# Tuning a nanobody against the molybdopterin synthase catalytic subunit

The target was the molybdopterin synthase catalytic subunit from Alphaproteobacteria: MGVRVQTDPFNAGAELKTFSSVQTNAGAVVTFTGIVRDLPDNPLAFMEIEHYPGMTEKALEKICDTAIERWKLADALVIHRYGKLTAGEDIMMVATASKHRKDAFEAAEFLMDYLKSRAPFWKKEHAKDGADWVAQRSEDEDALNRW

The starting nanobody was: QVQLVESGGGLVQAGGSLRLSCAASGRTLNDYSIGWFRQAQGKEREFVATIFWFVGVPYYTNSVKGRFTISRDDATNTVYLQMNSLKPEDTAIYYCAAIRSWNGPPSELAKAVDYWGQGTQVTVSS

The two are predicted to dock like this:
Amino acid sequence: MGVRVQTDPFNAGAELKTFSSVQTNAGAVVTFTGIVRDLPDNPLAFMEIEHYPGMTEKALEKICDTAIERWKLADALVIHRYGKLTAGEDIMMVATASKHRKDAFEAAEFLMDYLKSRAPFWKKEHAKDGADWVAQRSEDEDALNRW
Amino acid sequence: QVQLVESGGGLVQAGGSLRLSCAASGRTLNDYSIGWFRQAQGKEREFVATIFWFVGVPYYTNSVKGRFTISRDDATNTVYLQMNSLKPEDTAIYYCAAIRSWNGPPSELAKAVDYWGQGTQVTVSS
């Protein structure tokens, strides 16, 4: 199980390959990567992400441990950046490994749902007209109801 | 609806201890972190400590780290703030708060509070 909270960029493809290559008893690997949107008409200049040092790491570790226990995962990985990110940069990734694909998919969705709603990060988007914190969406809260 | 019932405030000499309690009730307690804020005379409410229900991880403002401990009892939905090594500058009204998920800086956590308790006075004499 790996949890990293870092300012430095990571290579999601390389992380996934390393994660997959060490699995000796898994039949499925699922991954998700979150990225800063890179659309031609997107007014976003950059995103600023901060967290609660110490607390954020412990919260992610507990969320990860919960997923491993509930779905009997062979392994799990969570990497989340903070600091200044520009369009096209990877913000975070999760990866899950299990014997069967259902568990790997469900656990990955669980991790994403709890990261978006309960991980103590804050995001400030800097656009042409100013900056504001990214508001929590009702869909993100509703997603937790199934767990 | 979330309801918060506080107790445990009082007068104590510097260096002493107090334990505050906050009994929380309501249908959506899993949607909130329970925390403590304080307000000294003539100042803004400031964050003191919080604990997430789901993960149970405490977080403290710097001025109370090592002196205050937040904890919870899941059986009674009660959050405690153990305050040790109290100083006169800890004198304030202490408020229990139900804090929704917050994606802004810690200095603005009060904006994420949906429910406040009535407050309990803590006075630390020299």

The site included a helix and adjoining loop spanning target Tyr52 to Ile63, a second stretch from Lys116 to Trp122, and nearby Trp133 and Gln136. The nanobody met it mainly through its CDR2 and CDR3 loops. Numbering runs sequentially along each chain and follows no antibody scheme.

All structures and binding outcomes here were computed, and none was tested experimentally. Each design was compared with the parent sequence, meaning the best so far, and its mutations were kept only if the prediction improved.

## 1. Trp102→Met

With Trp102→Met in CDR3, predicted binding was stronger, and the mutation was kept. Tryptophan had only grazed target Tyr52 and Phe121, whereas methionine settled against target Tyr52, Met55 and Pro120. A slim, flexible side chain probably fitted this hydrophobic patch better than a rigid double ring.

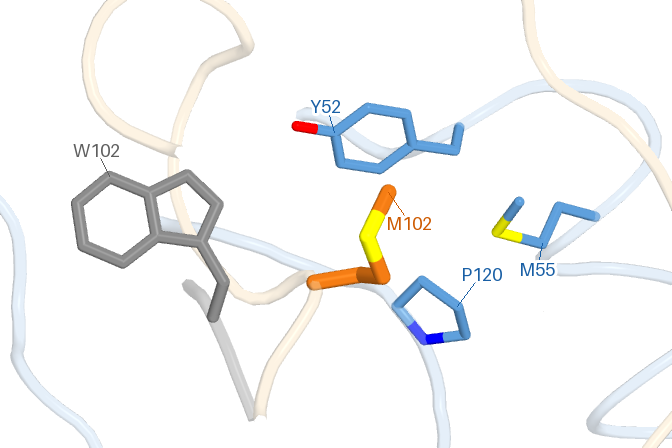
Trp102→Met, with the old side chain gray, the new one orange, and target Tyr52, Met55 and Pro120 blue. Only one of the repeated predictions is pictured each time, with dashes for its possible hydrogen bonds; the text goes by what most predictions agree on, which may be fewer bonds.

## 2. Leu109→Thr

Leu109→Thr in CDR3 weakened predicted binding. Leucine had brushed target Tyr52, while threonine made no lasting contact. The nanobody shifted and its Met102 left target Tyr52 and Met55, suggesting that leucine helped position the loop.

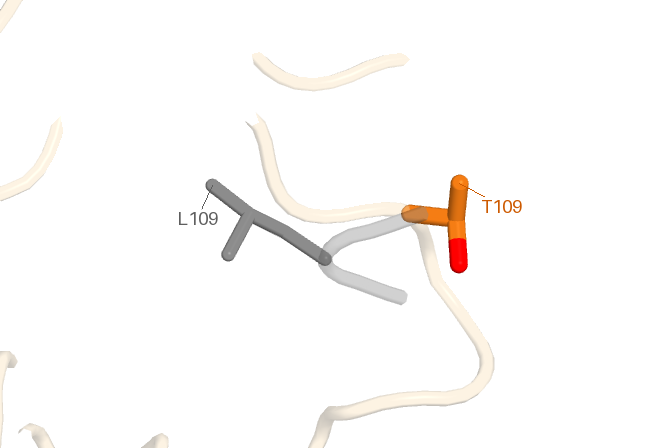
Leu109→Thr, with the old binder overlaid on the new pose.

## 3. Val57→Phe and Gly104→Arg

The design carrying Val57→Phe in CDR2 and Gly104→Arg in CDR3 was predicted to bind far better and became the parent sequence. Phenylalanine kept valine's contacts with target Met55 and Lys58 and added Gly54, where the absence of a side chain can leave room for a ring. Arginine retained glycine's backbone hydrogen bond to target Tyr52. Neither mutation was tried alone, so the credit could not be divided.

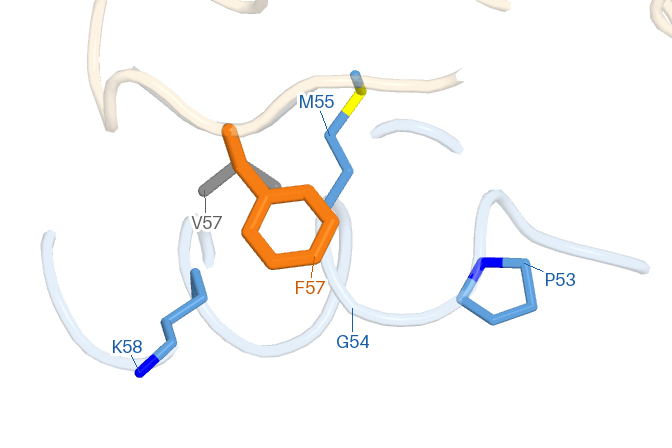
Val57→Phe beside target Pro53, Gly54, Met55 and Lys58.

## 4. Phe52→Gln and Phe54→Leu

Predicted binding was weaker with Phe52→Gln and Phe54→Leu in CDR2. Glutamine hydrogen-bonded to the backbone of target Met55 but gave up Ala59 and Pro120. Leucine still touched target Lys62 but lost Ala59, Ile63 and a backbone hydrogen bond. One new polar bond apparently did not repay the lost packing.

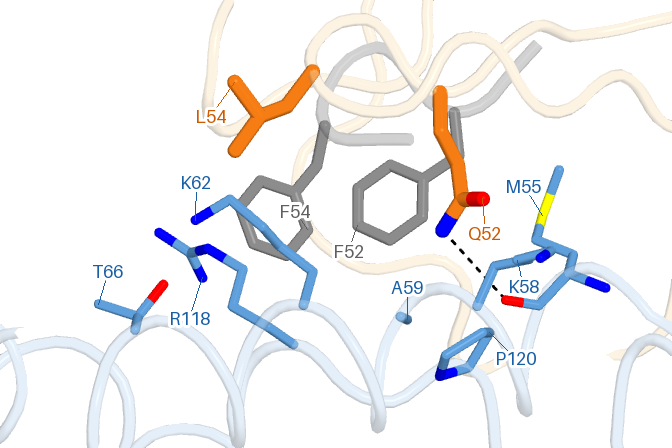
Phe52→Gln and Phe54→Leu near target Met55, Ala59, Lys62 and Pro120.

## 5. Pro106→Glu

Pro106→Glu in CDR3 gave a design predicted to bind worse. Proline's packing against target Tyr52 gave way to a backbone hydrogen bond, and binder Met102 lost target Pro120. A negative charge may have been poorly suited to this aromatic surface.

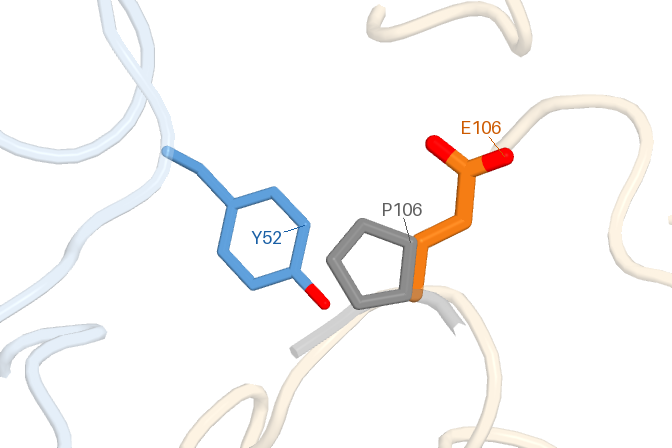
Pro106→Glu beside target Tyr52.

## 6. Phe57→Ala and Asn103→Ser

Together, Phe57→Ala and Asn103→Ser made predicted binding far weaker. Phenylalanine had covered target Gly54, Met55 and Lys58, while asparagine had only skimmed Phe121, Trp122 and Gln136. The variant could not be placed reliably on the target, so no new contacts could explain the result, although losing the ring plausibly contributed.

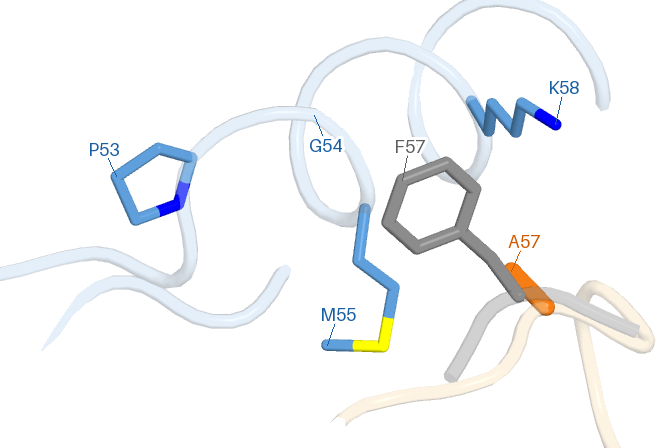
Phe57→Ala with target Pro53, Gly54, Met55 and Lys58.

## 7. Phe54→Trp

After Phe54→Trp, the nanobody was predicted to bind worse. Tryptophan kept the packing against target Ala59, Lys62 and Ile63 and reached Arg118, but the backbone hydrogen bond to Lys62 disappeared. The larger ring may have nudged the backbone out of position.

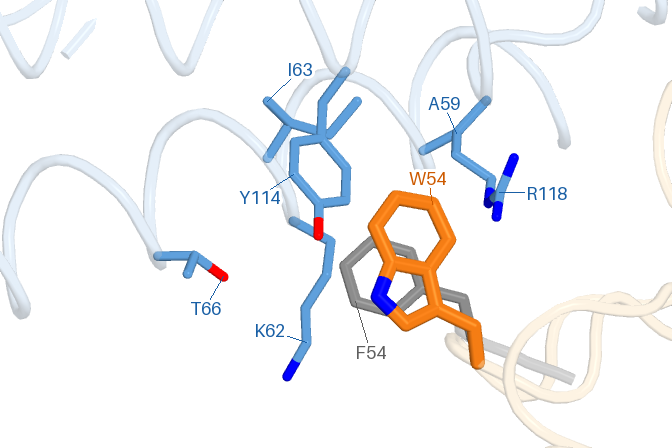
Phe54→Trp among target Ala59, Lys62, Ile63 and Arg118.

## 8. Asp31→Tyr

Asp31→Tyr in CDR1 strengthened predicted binding and was carried forward. Aspartate had formed a salt bridge with target Arg118, which tyrosine hardly reached. Elsewhere, binder Asn103 gained a hydrogen bond to the backbone of target Lys116, while binder Arg100 lost its salt bridge to target Glu141. These contacts did not clearly explain the gain.

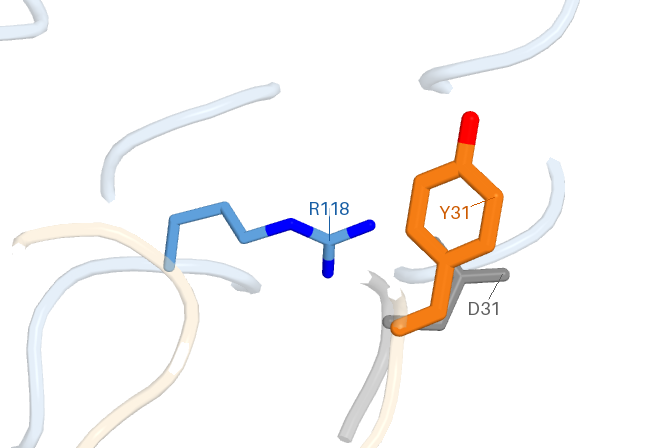
Asp31→Tyr near target Arg118, with the old binder overlaid on the new pose.

## 9. Tyr59→His and Arg104→Lys

Combining Tyr59→His with Arg104→Lys left predicted binding far weaker. Histidine kept tyrosine's contact with target Tyr52 but lost Met55. Position 104 lost its backbone hydrogen bond to target Tyr52 and merely grazed Trp122. Both glycine and arginine had made that bond, so its loss may have reflected a change in loop shape.

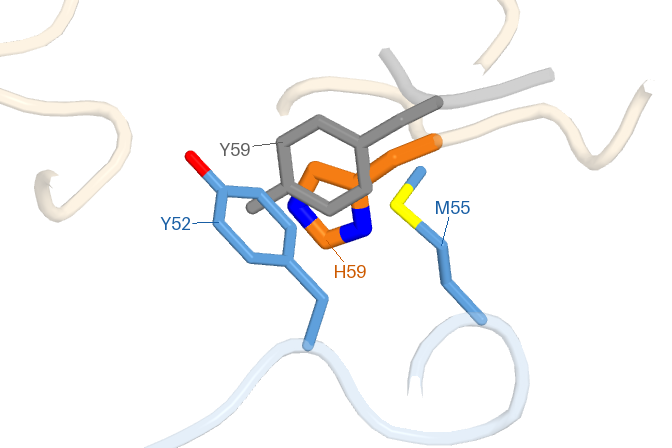
Tyr59→His beside target Tyr52 and Met55.

## 10. Asn103→Ser and Leu109→Val

The design with Asn103→Ser and Leu109→Val was predicted to bind far worse. The shorter serine lost the hydrogen bond to the backbone of target Lys116, and valine lost leucine's light touch on target Tyr52. Binder Met102 also left that tyrosine, as in design 2, though either mutation could have been responsible.

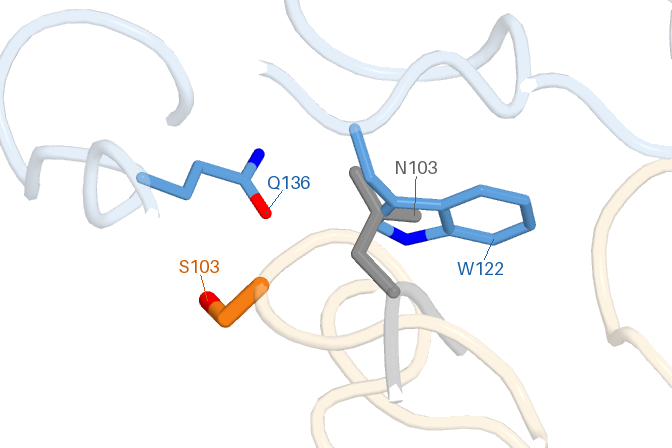
Asn103→Ser near target Trp122 and Gln136, with the old binder overlaid on the new pose.

## 11. Trp53→Tyr and Tyr59→Phe

Trp53→Tyr and Tyr59→Phe in CDR2 led to weaker predicted binding. Position 53 traded packing against target Arg118 for a hydrogen bond, while position 59 still touched target Tyr52 and Met55. The cost may have been partly indirect, since binder Met102 lost target Pro120 and binder Asn103 lost its bond to target Lys116.

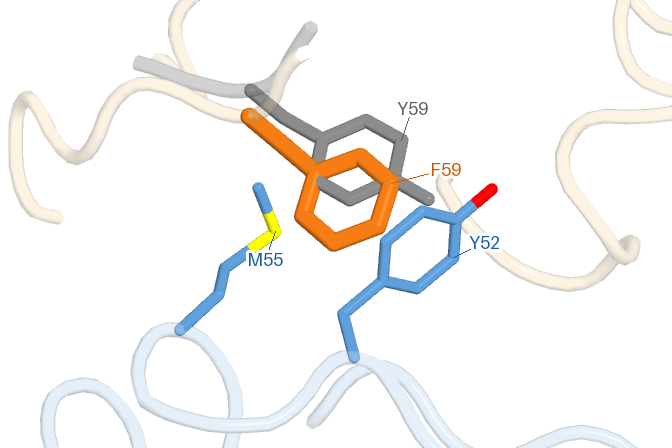
Tyr59→Phe beside target Tyr52 and Met55.

## 12. Phe52→Tyr and Asn103→Leu

With Phe52→Tyr and Asn103→Leu, the nanobody was predicted to bind better, and both entered the parent sequence. Tyrosine preserved the ring's packing against target Met55 and Pro120 and added a hydrogen bond to the Arg118 backbone. Leucine exchanged asparagine's hydrogen bond for packing against target Ser117, Pro120 and Gln136. Either could have helped. Unlike glutamine in design 4, tyrosine added a polar bond without sacrificing the ring.

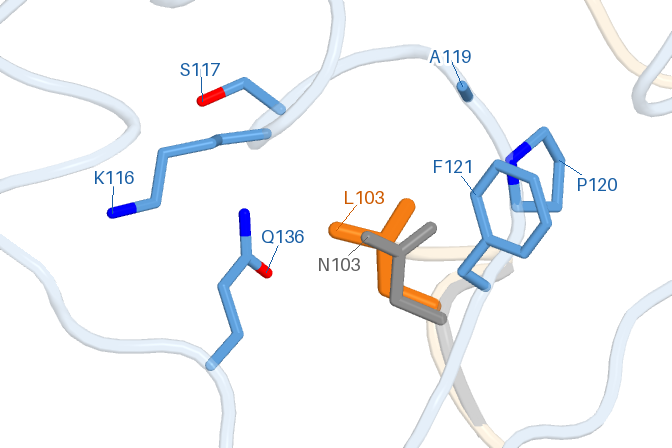
Asn103→Leu among target Lys116, Ser117, Pro120 and Gln136.

## 13. Pro106→Arg

Pro106→Arg left predicted binding essentially unchanged, so proline stayed. A backbone hydrogen bond to target Tyr52 replaced packing against that residue and Trp122. Binder Met102 lost target Pro120, but binder Leu103 gained target Arg118 and Ala119, perhaps offsetting the losses.

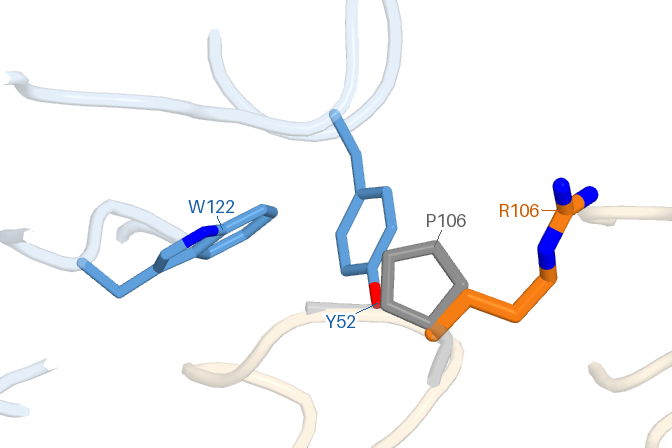
Pro106→Arg beside target Tyr52 and Trp122.

## 14. Tyr52→Arg and Pro105→Tyr

Predicted binding was far weaker after the binder mutations Tyr52→Arg and Pro105→Tyr. The original tyrosine had linked target Met55, Arg118 and Pro120, and proline had rested against target Trp122 and Trp133. No dependable model of the complex emerged. Either a charge in the first patch or extra bulk in the second might have spoiled the fit.

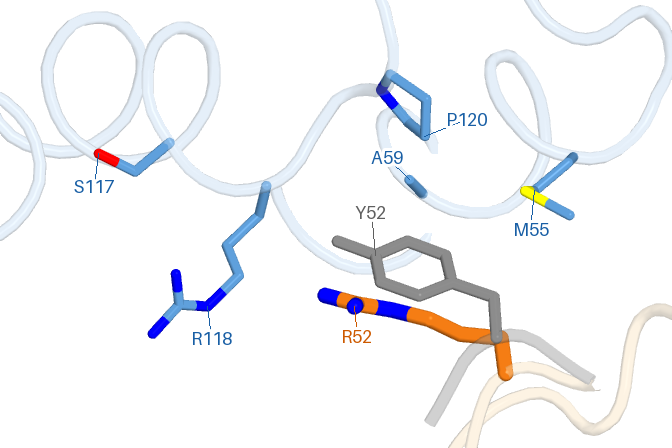
Binder Tyr52→Arg overlaid on the earlier pose, near target Met55, Arg118 and Pro120.

## 15. Tyr52→Met and Phe57→Val

A nanobody bearing Tyr52→Met and Phe57→Val was predicted to bind far worse. Methionine lay against target Met55, Ala59 and Pro120 but lacked the hydrogen bond to Arg118. Valine lost target Gly54, and binder Trp53 and Phe54 both lost target Arg118. Hydrophobic character alone seemed insufficient to replace this pair of rings.

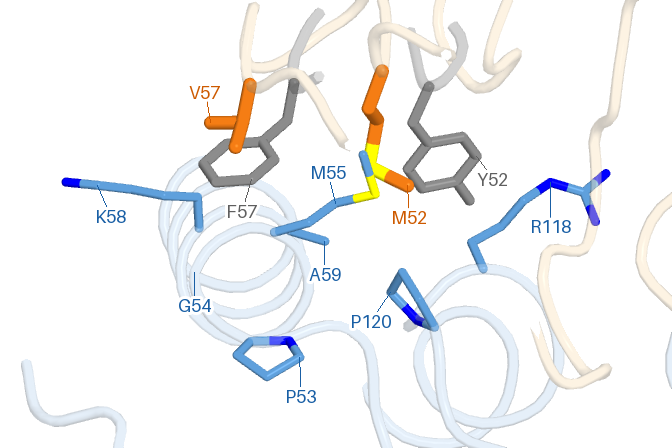
Binder Tyr52→Met and Phe57→Val near target Gly54, Met55, Lys58, Arg118 and Pro120.

## 16. Tyr59→Lys and Pro106→Val

Tyr59→Lys with Pro106→Val weakened predicted binding. Lysine still touched target Tyr52, but valine kept neither of proline's contacts with that residue and Trp122. The nanobody shifted and its Met102 left target Tyr52 and Met55, suggesting that the pair had unseated CDR3.

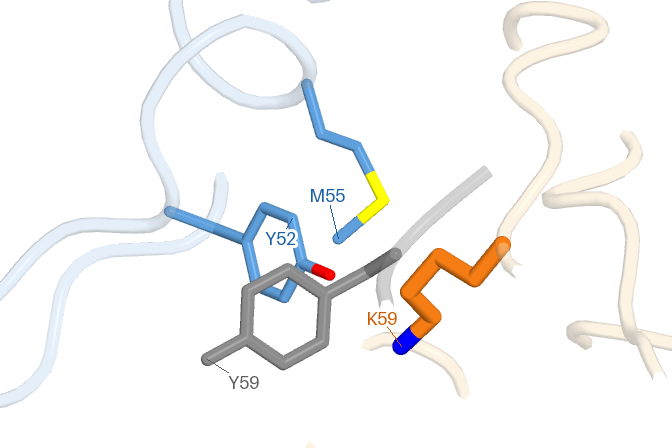
Tyr59→Lys beside target Tyr52 and Met55.

## What this target wants from a binder

Design 12 was the best overall and was predicted to bind far better than the start, with a confidently modelled interface. It carried Asp31→Tyr, Phe52→Tyr, Val57→Phe, Trp102→Met, Asn103→Leu and Gly104→Arg.

Its sequence was: QVQLVESGGGLVQAGGSLRLSCAASGRTLNYYSIGWFRQAQGKEREFVATIYWFVGFPYYTNSVKGRFTISRDDATNTVYLQMNSLKPEDTAIYYCAAIRSMLRPPSELAKAVDYWGQGTQVTVSS

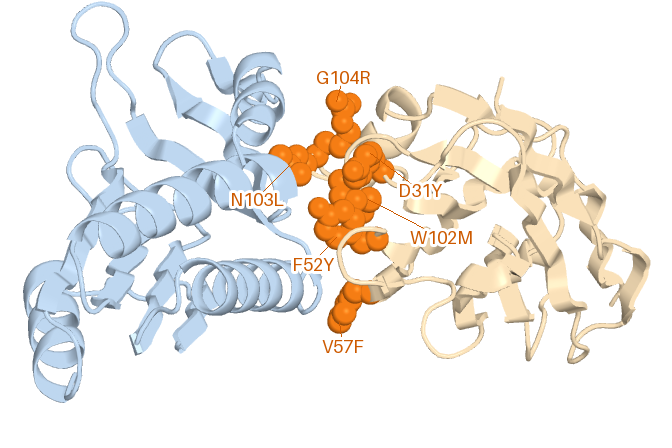
The final complex, with the target pale blue, the binder pale orange and the mutated side chains as orange spheres.

In CDR2, the predictions favored aromatic side chains: Tyr52 bridging target Met55, Pro120 and the Arg118 backbone, Phe54 along the target helix, and Phe57 over target Gly54, supported by binder Trp53 and Tyr59. In CDR3, they favored flexible, nonpolar Met102 and Leu103 around target Pro120, a backbone hydrogen bond from position 104 to target Tyr52, and compact Pro105 against the two target tryptophans. Binder position 106 accepted proline or arginine, and position 31 did better with tyrosine than aspartate.

The predictions argued against stripping rings from CDR2, enlarging binder Phe54 to tryptophan, placing glutamate at 106 or shortening Leu109. Many of these preferences came from paired mutations, so they were less certain for any single position.